The target was a RelE/StbE-family toxin from Methylococcaceae; RelE toxins are best known for cutting messenger RNA on the ribosome. The binder was a nanobody, a single antibody domain that reaches its target mainly through three loops, CDR1 to CDR3.

Target sequence: MTYRLKFLPSAKKEREKLDNSVKAQFKTKLEKCLENPHSPANKLRDFDSAYKIKLRLSGYRLVYEVDDQDIIVFVIAVGKRENNVV

Starting nanobody: QVQLQESGGGLVQPGGSLRLSCAASGLDSDNYKMSWYRQAPGKERELVATTRNGIDYKQYADSVKGRFTISRDNAKNTVSLQMNSLKPEDTAVYYCNLREFFGLDPNGYWGQGTQVTVSS

Structure prediction before any mutation:
């Protein structure tokens, strides 16, 4: 069973800013995710059915939510974790 | 700070209709979803309906499909729940919920609730 992929407008805008290498890495991970989107290791603790995908080398992250009734994975946020100097 | 105000609850006879409204103020993001939950006495809170800003997406609990319709007013950050063919088991406090993201940081907000009572 393969989930449909949708992007919220703000997440789509952030994805469009990514270079092609980062987009390709997310595409690969999302394709695997759409076959089995429930990943306990990546679940956000305080949220219903929300999960992260991390690109460890580039620092980019993607957050998605899973809708099991309509069989949809919604990408709700895309961004880079900034390295802040306190 | 996001604040949510529900309205439109009340007492109605079985088979009747009500329209709930939830107005959101203080939103800084267009990346959010709005949902209705309900909680009857002695029961767990349950999702009733949800919609997302910016896309045509609606989800309903099985118990309300075909009877309830969620809609939103894009210009006013308001979500409504049209409740038709009401039954006594729809009696509950109905809560508006908003979940938003600032970049990767999620925030959640709840209204105070509005009572819906379906009784003869």
């Amino acid at each position: 069973m393969t989930y449909r992929l949708k992007f919220l407008p703000s997440a789509k805008k952030e994805r469009e800013k990514l270079d092609n290498s980062v987009k390709a890495q997310f595409k690969t991970k999302l394709e695997k995710c759409l076959e089995n989107p429930h990943s306990p290791a990546n679940k956000l603790r305080d949220f219903d059915s929300a999960y992260k995908i991390k690109l460890r080398l580039s620092g980019y992250r993607l957050v998605y939510e899973v809708d099991d009734q309509d069989i949809i994975v919604f990408v709700i946020a895309v961004g880079k974790r900034e390295n802040n100097v306190v | 700070q996001v604040q949510l105000q529900e309205s439109g609850g009340g007492l109605v006879q079985p088979g009747g209709s009500l329209r709930l409204s939830c107005a959101a103020s203080g939103l800084d993001s267009d990346n959010y979803k709005m949902s209705w939950y309900r909680q009857a006495p002695g029961k767990e809170r349950e999702l009733v309906a949800t919609t997302r800003n910016g896309i045509d997406y609606k989800q309903y609990a099985d118990s309300v499909k075909g009877r309830f319709t969620i809609s939103r007013d894009n210009a006013k950050n308001t979500v409504s729940l049209q409740m038709n063919s009401l039954k006594p088991e729809d009696t509950a406090v109905y809560y508006c919920n908003l979940r938003e993201f600032f970049g990767l940081d999620p925030n959640g907000y709840w209204g105070q609730g509005t009572q819906v009572t379906v009784s003869s």

Numbering runs sequentially along each chain, not by an antibody scheme. Structures and outcomes alike were computed: each effect on binding reported here reflects a modelled interface score, and none was measured in an experiment.

The modelled site on the target mixed greasy and acidic surface. L8 and P9 lay beside F74; V63, I76 and A77 formed a hydrophobic strand patch; F47 stood on a nearby loop. Among them sat the acids E65 and D67. In the starting nanobody, K33 in CDR1 and R52 in CDR2 both formed salt bridges with target E65. I55 and Y57 in CDR2 lay against F74, while F101 and L104 in CDR3 covered the strand patch. R99 and P106, also in CDR3, touched F47.

Each variant below was built on the incumbent, the best design so far, and compared with it.

## Variant 1: position 52

The mutation was R to Y at position 52, in CDR2. Predicted affinity fell, so the starting design stayed the incumbent. R52 had paired with target E65 and rested on F74. Tyrosine could still offer an aromatic ring to F74, but it carries no positive charge for E65, which probably explains the loss. The model did not place Y52 reliably.

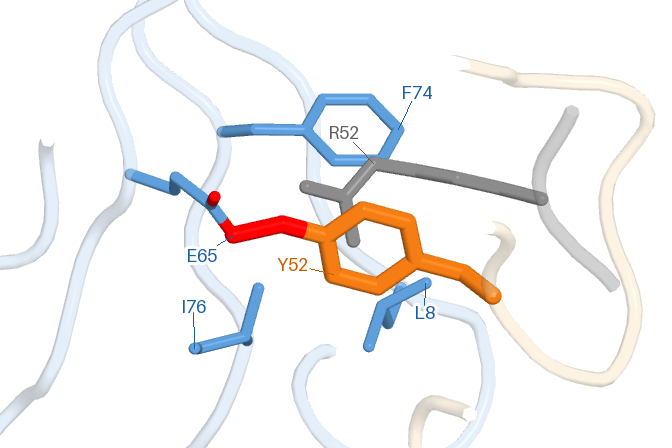
R to Y at position 52, near target residues L8, E65, F74 and I76; old side chain gray, new one orange, target blue. Throughout, dashed lines are the polar contacts of just the one model drawn; the text goes by what most predictions agree on, which may be fewer bonds.

## Variant 2: position 30

Here D was changed to R at position 30, in CDR1. The variant scored below the incumbent, which was kept. D30 had made only marginal contact with target S10, and the position of R30 was uncertain. The swap reversed the charge close to target K13, so repulsion between two positive side chains may have contributed.

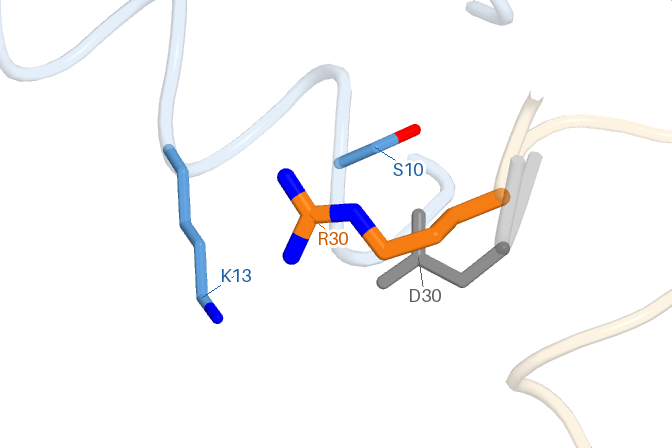
D to R at position 30, near target residues S10 and K13.

## Variant 3: positions 33 and 52

Two mutations were made together: K to R at position 33, in CDR1, and R to Y at position 52. The pair scored below the incumbent, and neither change was carried forward. K33 and R52 had both held target E65. Arginine at 33 kept the positive charge, whereas tyrosine at 52 gave one up, which may be the costlier half. The pair alone cannot settle that, and neither new side chain was placed with certainty.

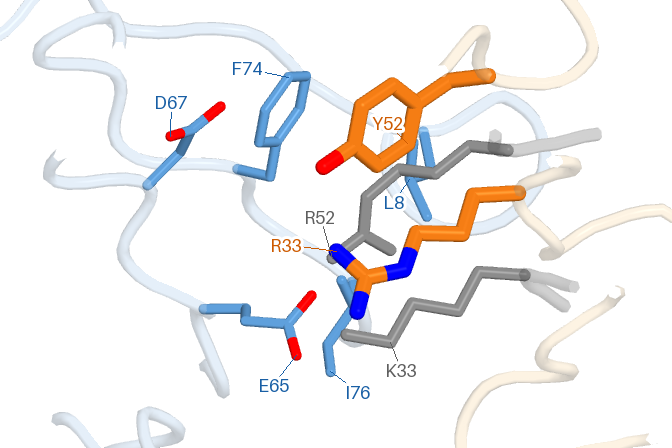
K to R at position 33 and R to Y at position 52, near target residues L8, E65, D67, F74 and I76.

## Variant 4: position 54

The mutation was G to F at position 54, in CDR2. Predicted affinity fell, and the incumbent was unchanged. G54 had sat at the edge of the interface, just grazing target P9. Phenylalanine is far larger than glycine, and the spot may have lacked room for it, though its modelled position was too uncertain to show this.

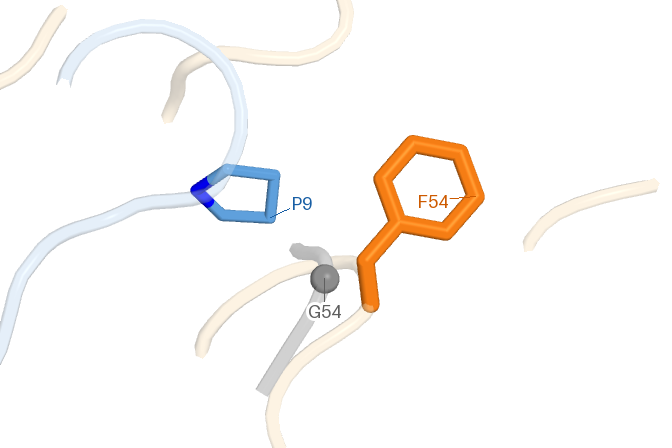
G to F at position 54, laid onto the earlier design's pose, near target residue P9.

## Variant 5: positions 53 and 103

This variant combined N to F at position 53, in CDR2, with G to I at position 103, in CDR3. It scored below the incumbent and was set aside. N53 had no lasting contact with the target, and G103 only brushed A77. Both mutations added hydrophobic bulk, but neither new side chain settled into a dependable position. The contacts do not reveal which one did the harm.

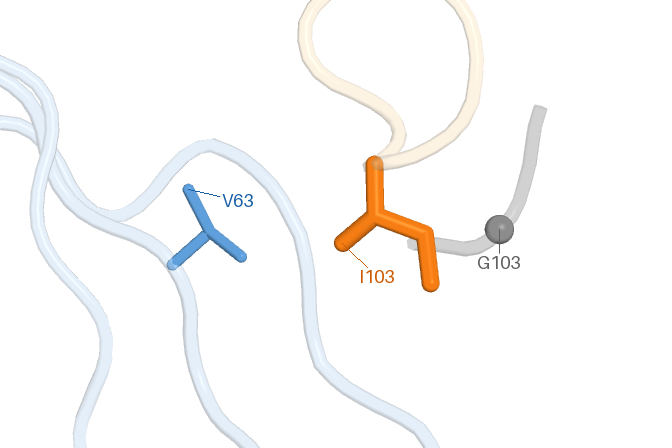
G to I at position 103, laid onto the earlier design's pose, near target residue V63.

## Variant 6: position 108

G was changed to Q at position 108, late in CDR3. Predicted affinity rose by a large margin, and the variant became the new incumbent. G108 had made no stable contact with the target; Q108 lay against F47. The likely reason is simple: glutamine supplied a side chain where glycine has none. Elsewhere, binder Q59 exchanged a hydrogen bond to target Q69 for one to D70, and the backbone of L104 gained one to R81.

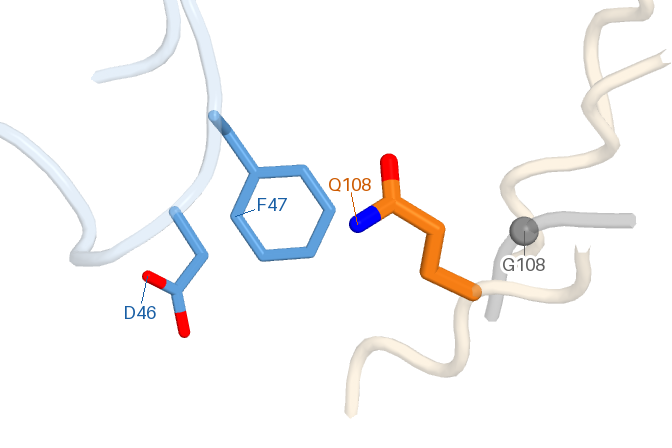
G to Q at position 108, near target residues D46 and F47.

## Variant 7: position 52, with Q108 in place

R to Y at position 52 was now tested on the new incumbent. It scored far below, so R52 stayed. The arginine was still paired with target E65, and the tyrosine again had no trustworthy position. The loss of positive charge beside an acid remains the plainest explanation.

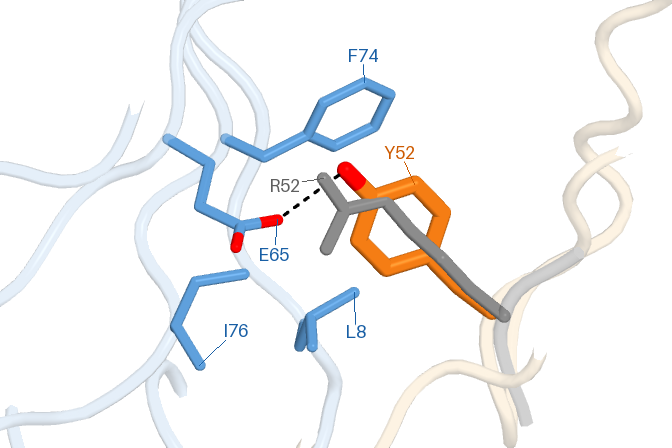
R to Y at position 52 in the Q108 background, near target residues L8, E65, F74 and I76.

## Variant 8: position 53

The mutation was N to L at position 53, in CDR2. Predicted affinity dropped sharply, and the incumbent was retained. Neither N53 nor L53 held a stable contact with the target, so the direct contacts do not explain the size of the fall. Other contacts did shift: N31 lost its hydrogen bond to target S10, and L104 lost its contacts with R81, while F101 gained L44. A greasy side chain with no target surface to cover may simply have been a poor fit.

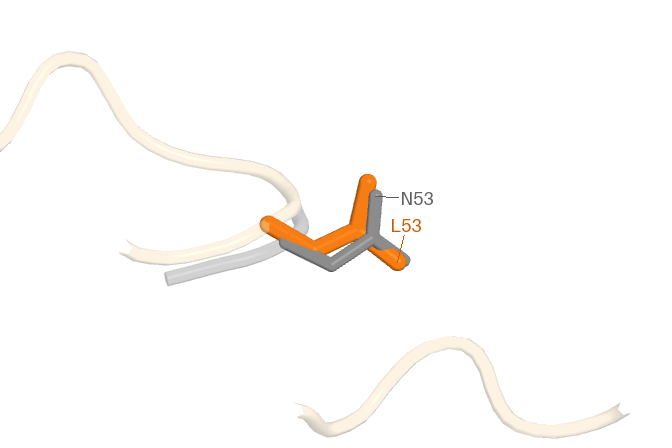
N to L at position 53, with no target residue close enough to be drawn.

## Variant 9: positions 31 and 52

N to D at position 31, in CDR1, was paired with R to Y at position 52. The double variant scored far below the incumbent, and both changes were dropped. N31 had formed hydrogen bonds to target S10 and to the backbone of I76, while R52 had held E65. Together the mutations added a negative charge and removed a positive one near an acidic site, a plausible cause of the loss. How much D31 contributed is unknown, and both new side chains were poorly defined.

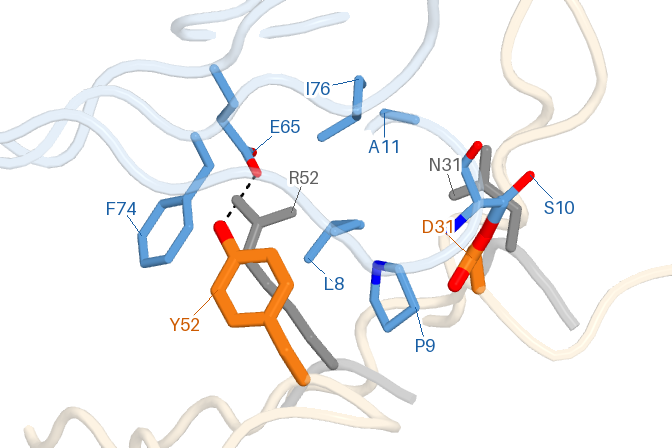
N to D at position 31 and R to Y at position 52, near target residues L8, P9, S10, A11, E65, F74 and I76.

## Variant 10: positions 33 and 101

K to R at position 33 was combined with F to Y at position 101, in CDR3. Predicted affinity rose, and this double variant became the incumbent. R33 kept the salt bridge with target E65. Y101 stayed against V63 and I76, gave up A77, and gained a hydrogen bond to E65. Tyrosine's added polar group probably suited that acid, but the two mutations were not separated, so neither can claim the gain. R99 also gained a hydrogen bond to the backbone of D48, while N31 lost its bond to S10.

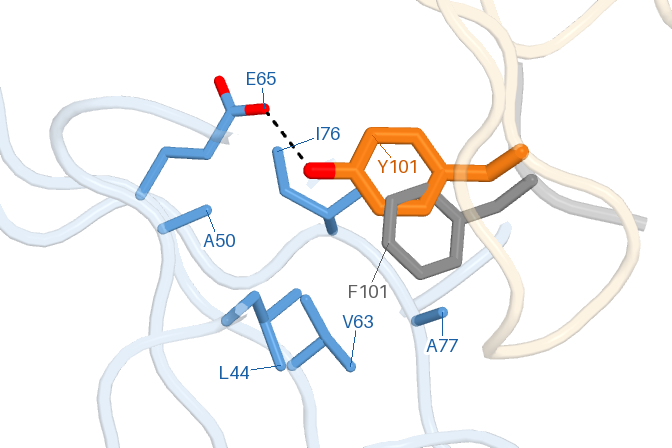
F to Y at position 101, near target residues L44, A50, V63, E65, I76 and A77.

## Variant 11: position 103

At position 103, in CDR3, G was changed to R. The variant scored below the incumbent and was not kept. Glycine and arginine alike had only slight contact with target A77, so the long, charged side chain brought no firm new partner. The contacts offer no clear reason for the fall.

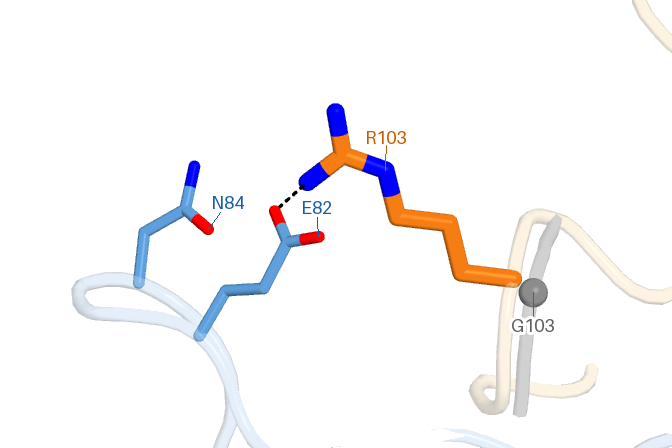
G to R at position 103, near target residues E82 and N84.

## Variant 12: position 33

The mutation was R to G at position 33, in CDR1. Predicted affinity fell, and R33 was retained. Glycine has no charged side chain, so the salt bridge with target E65 vanished, which likely accounts for much of the loss. R99 also lost its bonds to D48, and L104 its contact with V63.

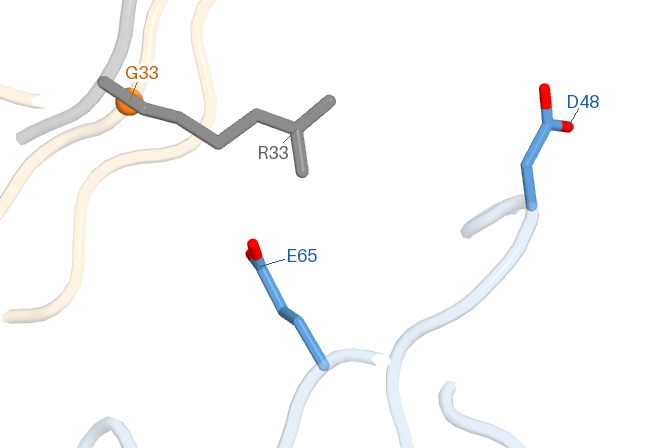
R to G at position 33, near target residues D48 and E65.

## Variant 13: position 106

P was replaced by T at position 106, in CDR3. The variant scored far below the incumbent, which stood. P106 had covered target L44 and F47; T106 kept only F47. Threonine is more polar than proline, and so probably less suited to this greasy pair. R99 lost its bonds to D48 as well, and a regained hydrogen bond from N31 to S10 did not make up the difference.

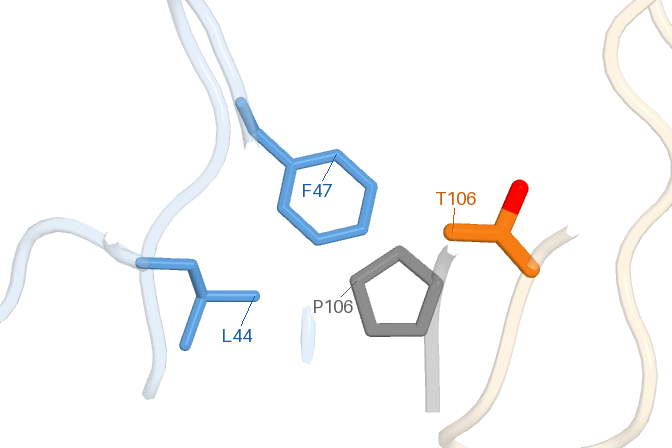
P to T at position 106, near target residues L44 and F47.

## Variant 14: positions 52 and 105

R to Q at position 52 came together with D to Y at position 105, in CDR3. Predicted affinity fell steeply, and neither mutation was adopted. Q52 still touched target L8 but lost the salt bridge with E65, as expected for a side chain without charge. Position 105 had no stable target contact before or after. The missing charge at 52 is the likelier cause, though Y105 cannot be cleared.

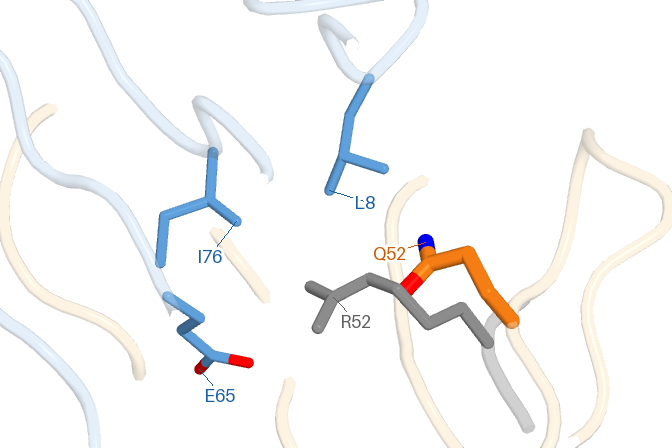
R to Q at position 52, near target residues L8, E65 and I76.

## Variant 15: position 99

The mutation was R to Q at position 99, at the start of CDR3. It scored far below the incumbent, so R99 remained. The arginine had touched target F47 and formed salt bridges with D48 and E65. Glutamine kept F47 but lost both acids, and its lack of charge probably explains the drop.

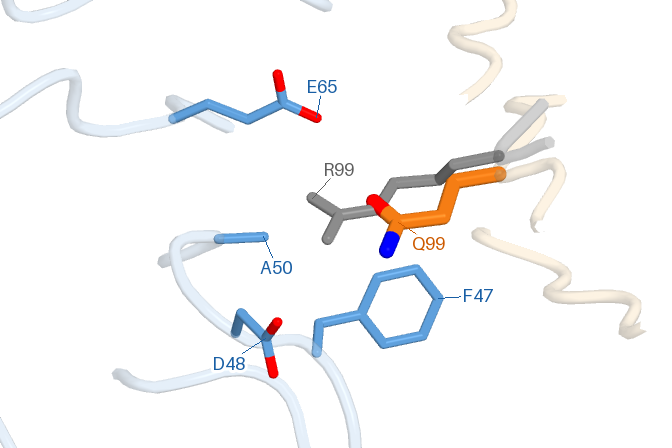
R to Q at position 99, near target residues F47, D48, A50 and E65.

## Variant 16: position 101

Y was changed to N at position 101, in CDR3. Predicted affinity fell by a large margin, and Y101 was kept. Tyrosine had covered target V63 and I76 while bonding to E65; N101 touched only I76. Asparagine is smaller and has no aromatic ring, so it probably filled this patch poorly.

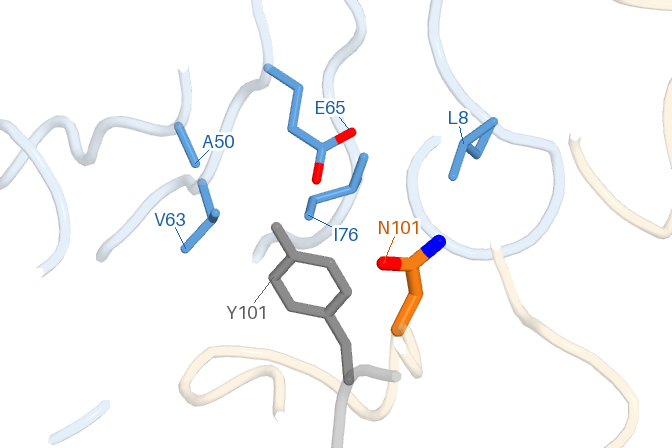
Y to N at position 101, near target residues L8, A50, V63, E65 and I76.

## The final design

The best design overall was the one from variant 10, carrying Q108, R33 and Y101. It scored far above the starting nanobody.

Final nanobody: QVQLQESGGGLVQPGGSLRLSCAASGLDSDNYRMSWYRQAPGKERELVATTRNGIDYKQYADSVKGRFTISRDNAKNTVSLQMNSLKPEDTAVYYCNLREYFGLDPNQYWGQGTQVTVSS

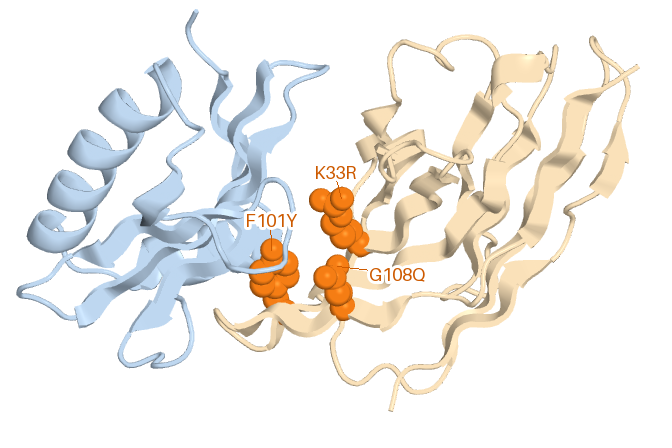
The whole final complex, with the target pale blue, the binder pale orange, and side chains that differ from the start as orange spheres.

## What this target wants from a binder

The predictions favored positive charge around target E65. Arginine served at positions 33, 52 and 99, with 99 also reaching D48. Every variant that removed charge at one of these positions scored lower, although some carried a second mutation. Lysine also held E65 from position 33, and whether arginine is better there was never tested alone.

Position 101 called for an aromatic side chain over V63 and I76. Tyrosine could also bond to E65, but its advantage over phenylalanine was not isolated. Near F47, proline at 106 and glutamine at 108 were favored; in the final model Q108 also bonded to the backbone of D46.

The predictions advised against bulk at 54, arginine at 30 and 103, and leucine at 53. Phenylalanine at 53 and isoleucine at 103 failed only as a pair, so each remains in doubt, as does aspartate at 31. The broad lesson is to match the acids with positive charge, cover the greasy patches, and be wary of adding large side chains where no clear partner waits.